# Side-chain changes in a minibinder against a Streptomyces N-acetyltransferase

Our target is an N-acetyltransferase from Streptomyces.

Target sequence: MTPALVVRDMALADVDRVSEIRIRGRQSAYRGLLPQPYLDAPSVAEDAERRRARFGQGGAGVVNLVVEQAGRVVGRAAHGGCRDGEVRADDTELYAIYVDTEYLGRGVGRVLLQESVRRAGALGYSRTYLWVLKGNATARRFYERAGLHADGAEEPFEVEGVAVPEVRHLGHLPL

Starting minibinder: MDERAKKALEELKKFVDDDEEGKEFLEEVFKKYYEEEGKVDDKQLRRIMRKSLRKFYHMFDDGFV

Here is the predicted structure of the unmutated complex.
């Protein structure tokens, strides 16, 4: 019997593991899309220290979720209110989804996304959006299959002398 | 920077609460983008705020996949 995926709120004790997943996930997912020195510069320890110091400071409405399998955290997501110039009272933003690279293809990202949007819908939000690297075809296919479609917005992310395009995907809740 | 841009930067800093390193980074990036744009209207100012905040999230918090 395959252990169930269990989604719960992130706790302070999860920070080191969440940082490990983030750093390794970025290095894997963004290889060839972002400058390699930029991807390799942060350490798990440095990321965890910053994240621990900031834990609980996202304000009301920011939700941090983790997913466990057999007692091990294997993914994390965050969502909250829109903080850029396209705010409607019923919009929410998916800030992040990262999955342990050894657990890809096992539904971890799907259950995190489903729970994030379920919680947003329960609070009365009617739309969710996210920004994703234009060249991240894998992530974009994942979001498209979930009902989040490119809406035409595009902005450069400028890092280490290069401009890497990000695009917005938008979906109406329920997805 | 003019008064509109100064107000925009102060609004932007509210996203980073008590994170002094984050506020310093955000101010540096915002000023760089503002100088690169030259003359800046309200639409461009909102874009600069968005770019700055997104760079901050990529560096210090939750970048997005």
């Amino acid at each position: 019997m395959t252990p169930a995926l269990v989604v719960r709120d992130m706790a302070l004790a999860d920070v080191d593991r969440v940082s490990e997943i983030r750093i390794r996930g970025r290095q894997s997912a963004y290889r060839g899309l972002l400058p390699q020195p930029y991807l390799d510069a942060p350490s798990v320890a440095e990321d965890a220290e910053r994240r621990r110091a900031r834990f609980g400071q996202g304000g009301a409405g920011v939700v941090n979720l983790v997913v466990e399998q057999a007692g091990r955290v294997v993914g994390r997501a965050a969502h909250g209110g829109c903080r850029d110039g396209e705010v409607r009272a019923d919009d929410t933003e998916l800030y992040a989804i990262y999955v342990d690279t050894e657990y890809l293809g096992r539904g971890v990202g799907r259950v995190l996304l489903q729970e994030s949007v379920r919680r947003a819908g329960a609070l009365g939000y009617s739309r969710t959006y996210l920004w994703v690297l234009k060249g991240n075809a894998t992530a974009r296919r994942f979001y498209e299959r979930a009902g989040l479609h490119a809406d035409g917005a595009e902005e450069p992310f400028e890092v280490e002398g290069v401009a890497v395009p990000e695009v917005r995907h938008l979906g109406h809740l329920p997805l | 920077m003019d008064e509109r841009a100064k107000k925009a930067l102060e609004e932007l800093k509210k996203f980073v609460d008590d994170d002094e390193e984050g506020k310093e980074f955000l101010e540096e990036v915002f000023k760089k983008y503002y100088e690169e744009e030259g003359k800046v209207d309200d639409k461009q100012l909102r874009r600069i705020m968005r770019k700055s905040l997104r760079k901050f999230y990529h560096m210090f918090d939750d970048g997005f996949v």

Every structure and binding effect we discuss is predicted by computation, not measured at the bench.

## Glu36Gly/Asp61Ser

We begin with Glu36Gly/Asp61Ser. The binder's Glu36, in helix 2, has no lasting target contact. Its loop residue Asp61 forms salt bridges with the target's Arg51 and Arg54, and a backbone hydrogen bond to Arg22.

The pair is predicted to be damaging, and we keep the starting design. This candidate has no reliably modelled placement on the target. Losing the acid could cost it an anchor, or glycine could loosen the helix.

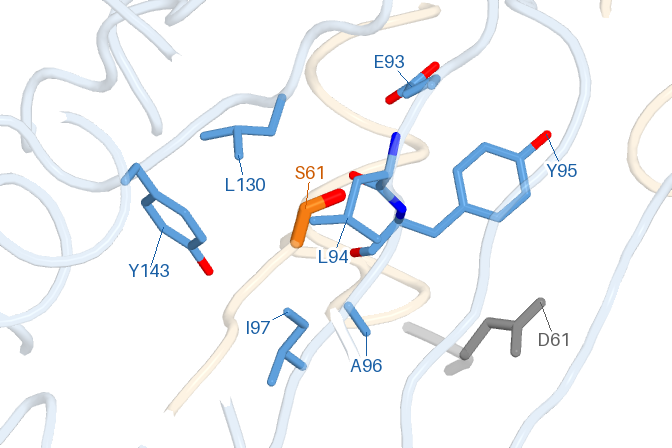
Asp61Ser laid onto the earlier pose near the target's Tyr95, Ala96 and Ile97, with the old side chain gray, the new one orange and target residues blue. Each close-up shows one of several predicted models, with close polar atoms joined by dashes; a bond that most other predictions lack is treated as absent in the text.

## Asp17Phe/Leu53Thr

In the binder, loop residue Asp17 grazes the target's Gln57, while Leu53, in helix 3, rests against its Arg83.

Predicted affinity is about the same, so neither change is kept. Phe17 now leans on the target's Arg54, and Thr53 hydrogen-bonds to the Arg83 backbone. The binder's Arg50, however, loses a salt bridge to Asp84, so gains and losses may cancel.

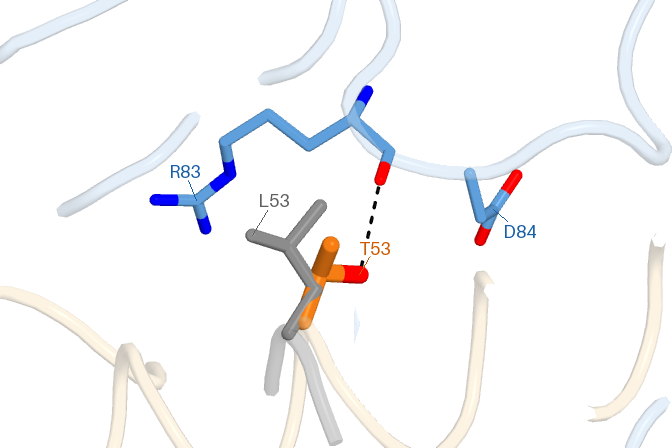
Leu53Thr beside the target's Arg83 and Asp84.

## Tyr57Arg

Further along the binder's helix 3, Tyr57 also lies against the target's Arg83. We replace it with arginine.

This is predicted to be advantageous, and it becomes the running best. The binder shifts, and Arg57 forms salt bridges with the target's Glu93 and Glu166 while touching Trp131. Reaching those acids probably outweighs both the like charge of nearby Arg83 and two salt bridges lost elsewhere.

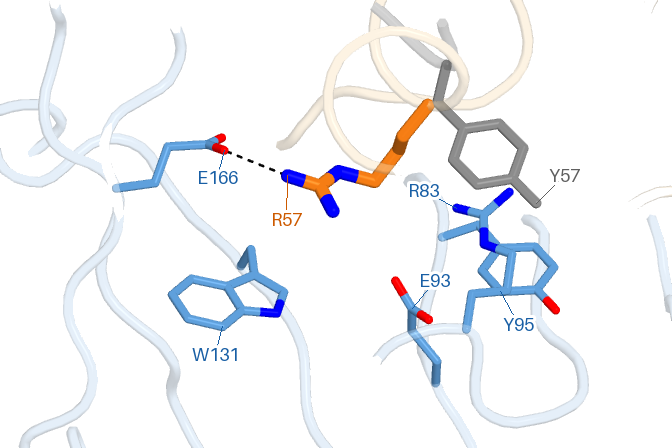
Tyr57Arg among the target's Arg83, Glu93, Trp131 and Glu166.

## Phe60Gln

Now we try glutamine at the end of helix 3. Here the binder's Phe60 packs against the target's Arg50 and Arg54, and its backbone hydrogen-bonds to Arg51.

Predicted affinity is lower, so phenylalanine stays. Glutamine only brushes the target's arginines. An aromatic ring offers a broad face to arginine's flat charged group and long stem, which a flexible amide presumably cannot match.

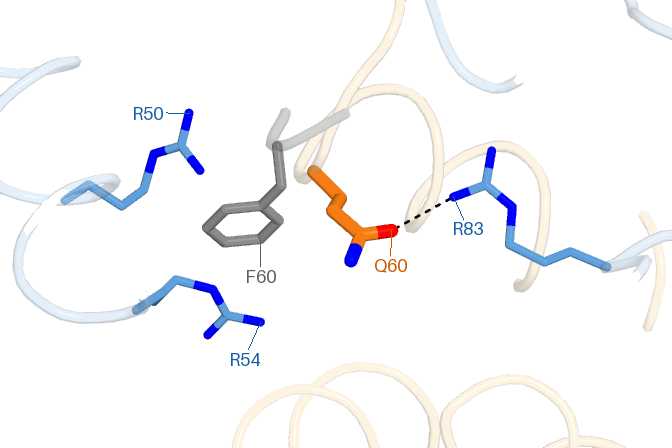
Phe60Gln with the target's Arg50, Arg54 and Arg83.

## Phe15Lys/Lys55His

Phe15, in the binder's helix 1, touches the target's Arg83. Lys55, in helix 3, lies against the target's Phe157 and hydrogen-bonds to the Glu158 backbone.

Together these changes give much higher predicted affinity, and both enter the running best. Lys15 adds a hydrogen bond to the Arg83 backbone, while His55 preserves both earlier contacts. Elsewhere, the binder's Glu21 pairs with the target's Arg50, and its Tyr33 hydrogen-bonds to Glu158. This wider polar network may explain the gain, though we cannot credit either change alone.

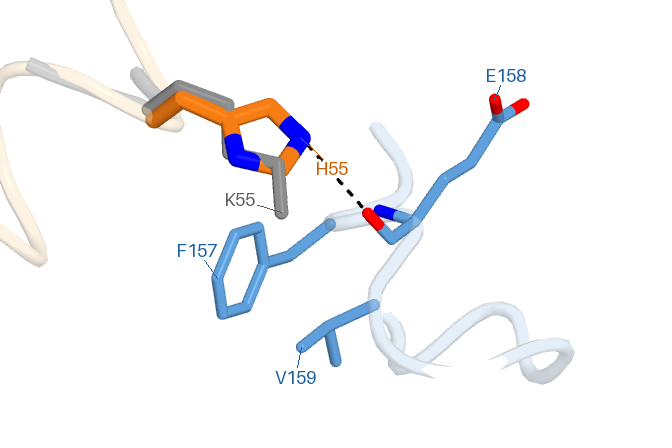
Lys55His beside the target's Phe157, Glu158 and Val159.

## Glu21Leu

The binder's Glu21, in helix 2, has that salt bridge to the target's Arg50 and also touches Arg54. What does leucine do here?

It is predicted to be severely damaging, and we discard it. Leu21 contacts the target's Ala53 and Arg54, but the salt bridge is gone, as are the hydrogen bonds from binder residues Lys15 and Tyr33. The acid likely helps hold the binder in position against this basic patch.

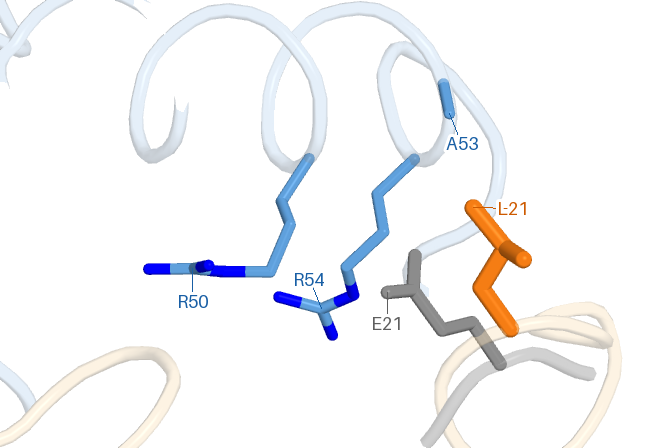
Glu21Leu near the target's Arg50, Ala53 and Arg54.

## Asp62Val

Next comes valine in the binder's short strand, where Asp62 makes a backbone hydrogen bond to the target's Arg26.

Predicted affinity is far lower, so we retain aspartate. The Val62 backbone bonds to the target's Tyr98 instead, and binder residues Tyr33, Arg50 and Phe56 each lose a contact. A swapped backbone bond hardly explains so large a drop, but a negative charge may matter in these arginine-rich surroundings.

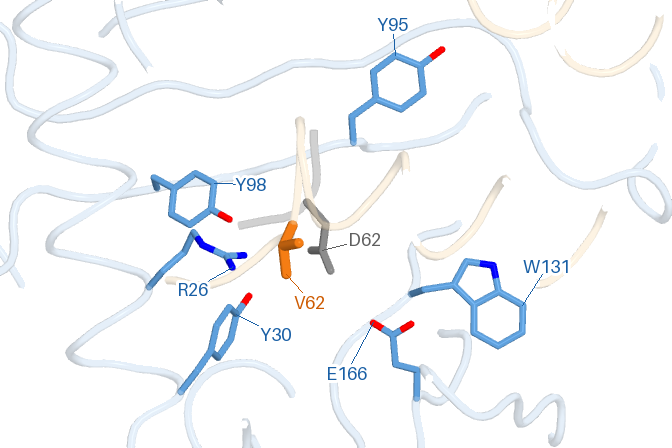
Asp62Val with the target's Arg26, Tyr30, Tyr95 and Tyr98.

## Arg46Lys/Val65Asp

Arg46, in the binder's helix 3, has no consistent partner on the target. The binder's last residue, Val65, sits against the target's Gly25 and Ala29.

This candidate is predicted to be highly damaging and is set aside. The binder moves, leaving Asp65 skimming a different stretch of the target, around Arg54 to Gln57, while Lys46 still has no partner. Putting a charge on a nonpolar contact is the likelier cause, although neither change is tested alone.

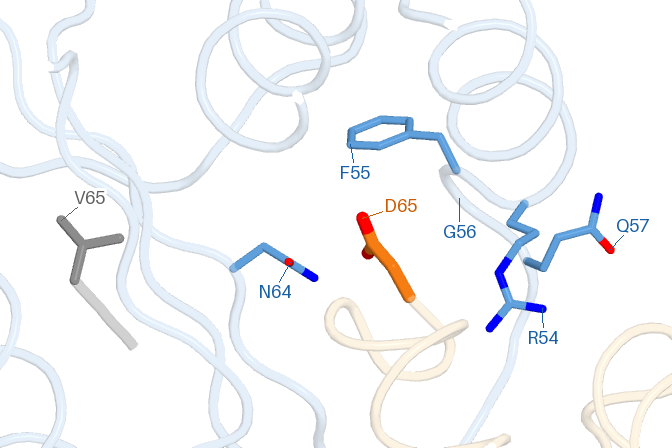
Val65Asp with the old binder laid onto the new pose, near the target's Arg54, Phe55, Gly56 and Gln57.

## Arg54Met

Back in helix 3, the binder's own Arg54 lies against the target's Trp131, Glu155 and Phe157, and forms a salt bridge with Glu166. We substitute methionine.

Predicted affinity is higher, giving us a new running best. Met54 gives up the salt bridge but still packs against Trp131, Phe157 and Glu166. The binder's Arg57 gains contact with Trp131, and its Asp61 and Asp62 engage the target's Arg22. A flexible, nonpolar chain probably suits this aromatic patch, especially with Arg57 supplying positive charge nearby.

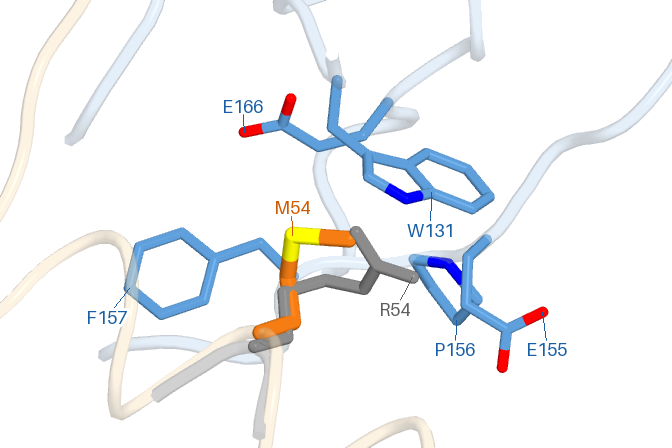
Arg54Met against the target's Trp131, Phe157 and Glu166.

## Lys51Arg

One helical turn earlier, the binder's Lys51 forms a salt bridge with the target's Glu158.

Arginine here is predicted to be tolerated, with no clear gain, so lysine remains. Arg51 bridges both Glu155 and Glu158 and touches the target's Pro156. Perhaps one positive charge already captures most of what this acidic stretch offers.

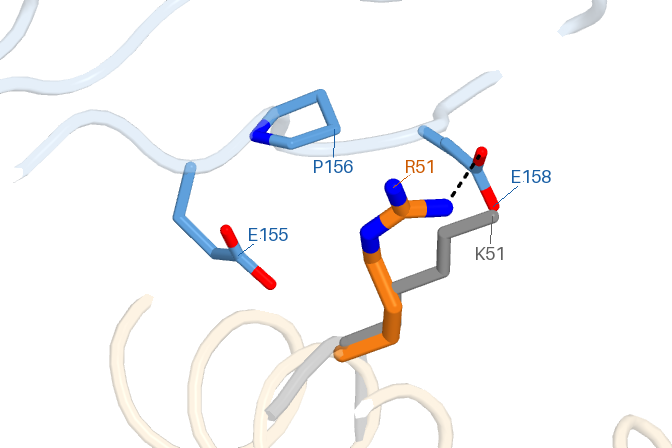
Lys51Arg beside the target's Glu155, Pro156 and Glu158.

## Lys15Thr/Lys51His

These changes replace two binder lysines. Lys15 touches the target's Arg83 and hydrogen-bonds to the backbone of Arg83 and Asp84, while Lys51 pairs with Glu158.

The candidate has lower predicted affinity, and both lysines stay. Thr15 and His51 still touch Arg83 and Glu158 respectively, but the hydrogen bonds and salt bridge disappear. Threonine is short and histidine mostly uncharged, so either could account for the decline.

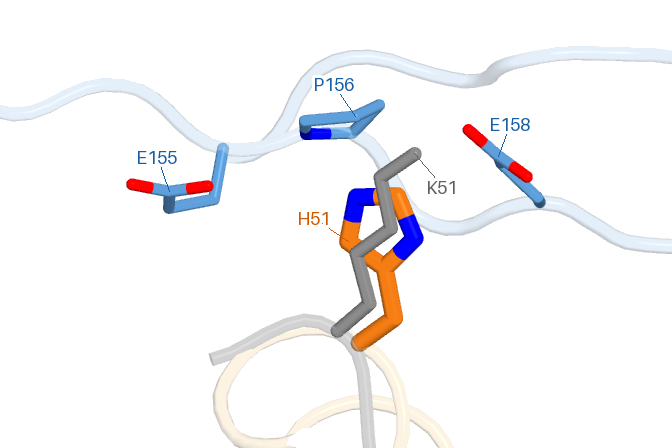
Lys51His near the target's Glu155, Pro156 and Glu158.

## Met54Arg/Arg57Tyr

Here we restore two starting residues. The binder's Met54 covers the target's Trp131, Phe157 and Glu166, and Arg57 now touches Trp131 and bridges to Asp84 and Glu93.

The double reversal is predicted to be very damaging, and the running best stands. The binder shifts. Its Arg54 regains the Glu166 salt bridge but leaves Phe157, and Tyr57 touches only Arg83. This fits the earlier single changes, suggesting that positive charge serves better at position 57 than at 54.

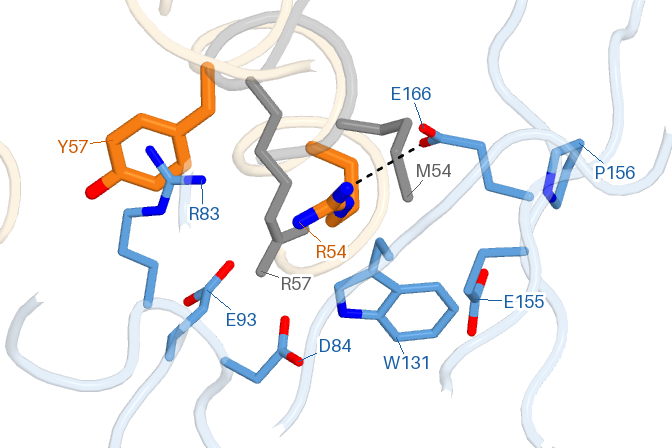
Met54Arg/Arg57Tyr among the target's Arg83, Asp84, Glu93, Trp131 and Glu166.

## Phe64Met

In the binder's strand, Phe64 nestles among the target's Arg22, Gly25, Arg26, Ala29, Tyr30 and Tyr98. Its backbone pairs with Ile97 and Val99.

With methionine, predicted affinity is essentially unchanged, and we keep phenylalanine. Met64 retains the Ile97 pairing but packs against the target's Ala96, Val132 and Tyr143. A sizeable nonpolar chain can apparently find another place to sit.

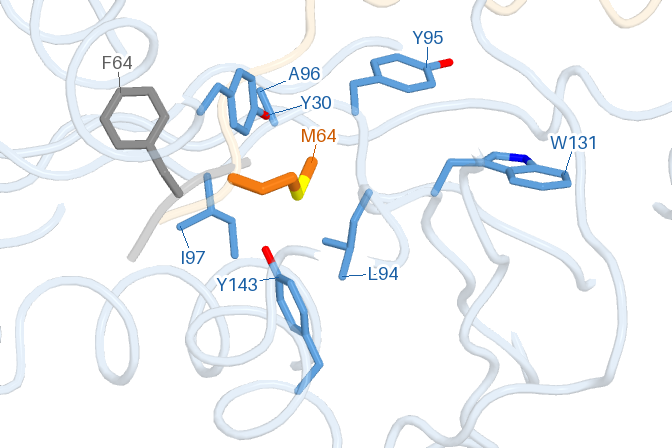
Phe64Met with the target's Tyr30, Ala96, Ile97 and Tyr143.

## Val65Ile

Next door, the binder's Val65 now rests on the target's Ile97, Ala139 and Phe142. Isoleucine adds one carbon.

The change is predicted to be tolerated, without a benefit, and is not carried forward. Ile65 touches Ile97 and Phe142, while the binder's Phe64 loses its backbone bond to Val99. Either branched nonpolar residue seems adequate.

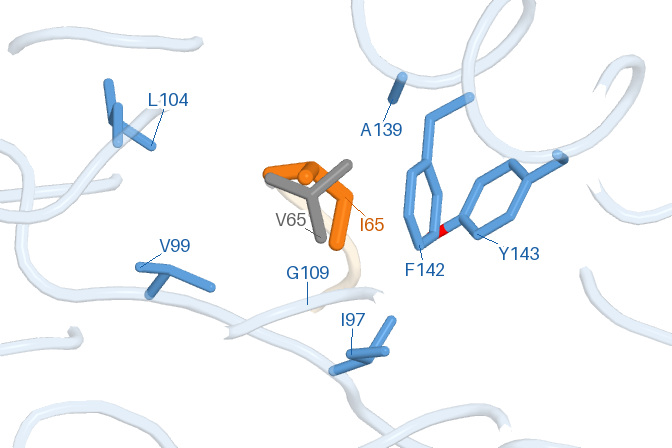
Val65Ile near the target's Ile97, Ala139 and Phe142.

## Leu53Met/Met59Tyr

Both positions lie in the binder's helix 3. Leu53 contacts the target's Arg83, while Met59 lies against the target's Arg50 and makes a backbone hydrogen bond to Arg22.

This pair is predicted to be advantageous and joins the running best. Both residues keep those contacts, and Tyr59 adds a hydrogen bond to Arg50. The binder's Asp18 also gains a backbone pairing with the target's Gly58. Tyrosine's ring and hydroxyl plausibly suit arginine, but Met53 may contribute too.

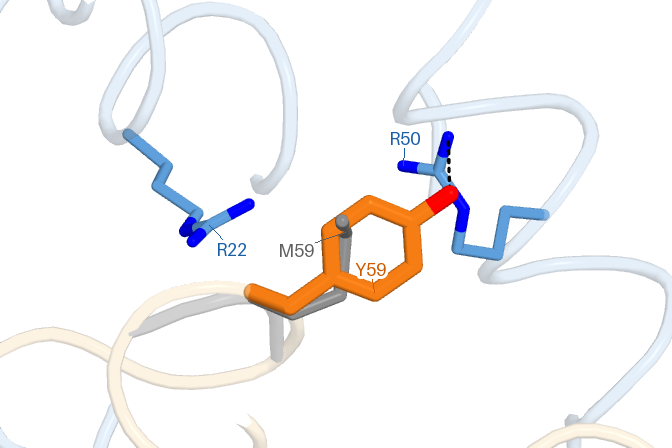
Met59Tyr beside the target's Arg22 and Arg50.

## Lys51Arg/Phe64Ala

The binder's Lys51 still pairs with the target's Glu158. Its Phe64 packs along the target helix bearing Arg26 and Tyr30, with its backbone bonded to Ile97 and Val99.

Predicted affinity is lower, so we take neither change. Arg51 again bridges Glu155 and Glu158, but Ala64 holds no lasting contact, and the binder's Asp62 loses contacts with Arg22 and Arg26. Since Lys51Arg alone was tolerated earlier, the missing bulk at position 64 is the probable cause.

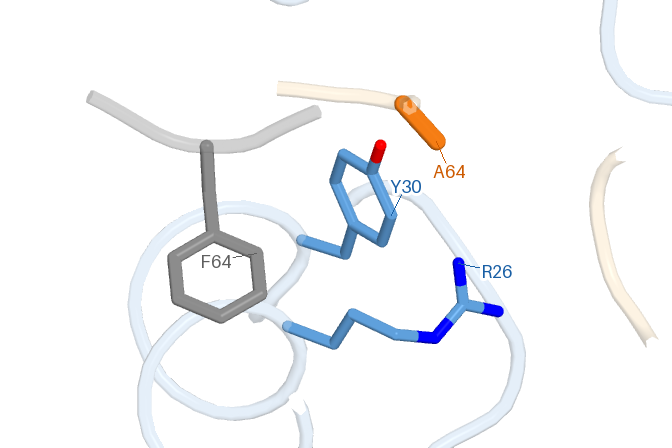
Phe64Ala with the old binder laid onto the new pose, near the target's Arg26 and Tyr30.

## The final design and what the target wants

The best design overall carries Phe15Lys/Leu53Met/Arg54Met/Lys55His/Tyr57Arg/Met59Tyr. Its interface is modelled with confidence, and its predicted affinity is much higher than the starting design's.

Final sequence: MDERAKKALEELKKKVDDDEEGKEFLEEVFKKYYEEEGKVDDKQLRRIMRKSMMHFRHYFDDGFV

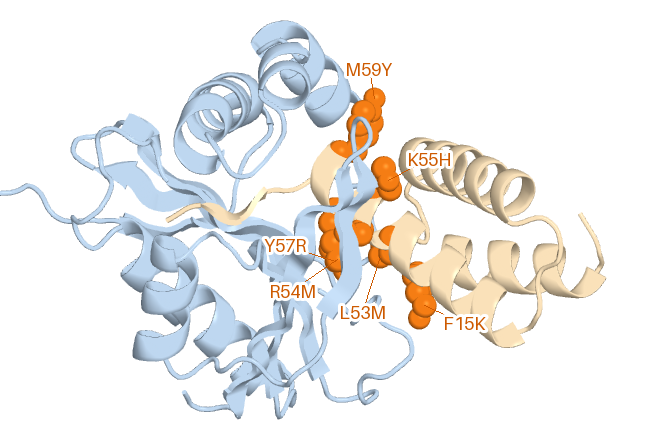
The final complex, with the target pale blue, the binder pale orange and side chains that differ from the start as orange spheres.

Along the binder's helix 3, the predictions favor methionine at 54 against the target's Trp131 and Phe157, arginine at 57 for Asp84 and Glu93, and lysine or arginine at 51 for Glu158. They also favor Lys15 with His55, and Met53 with Tyr59, though these gains come only as pairs.

Facing the target's arginines, the predictions favor acids at binder positions 21 and 62, probably also at 61, and an aromatic ring at 60. The binder's tail does best with a large nonpolar residue at 64 and valine or isoleucine at 65.

They argue against making positions 21 or 62 nonpolar, trading Phe60 for glutamine or returning Arg57 to tyrosine. On the evidence of paired changes, they also disfavor shrinking position 64, placing an acid at 65, or replacing Lys15 and Lys51 together with short, largely uncharged residues.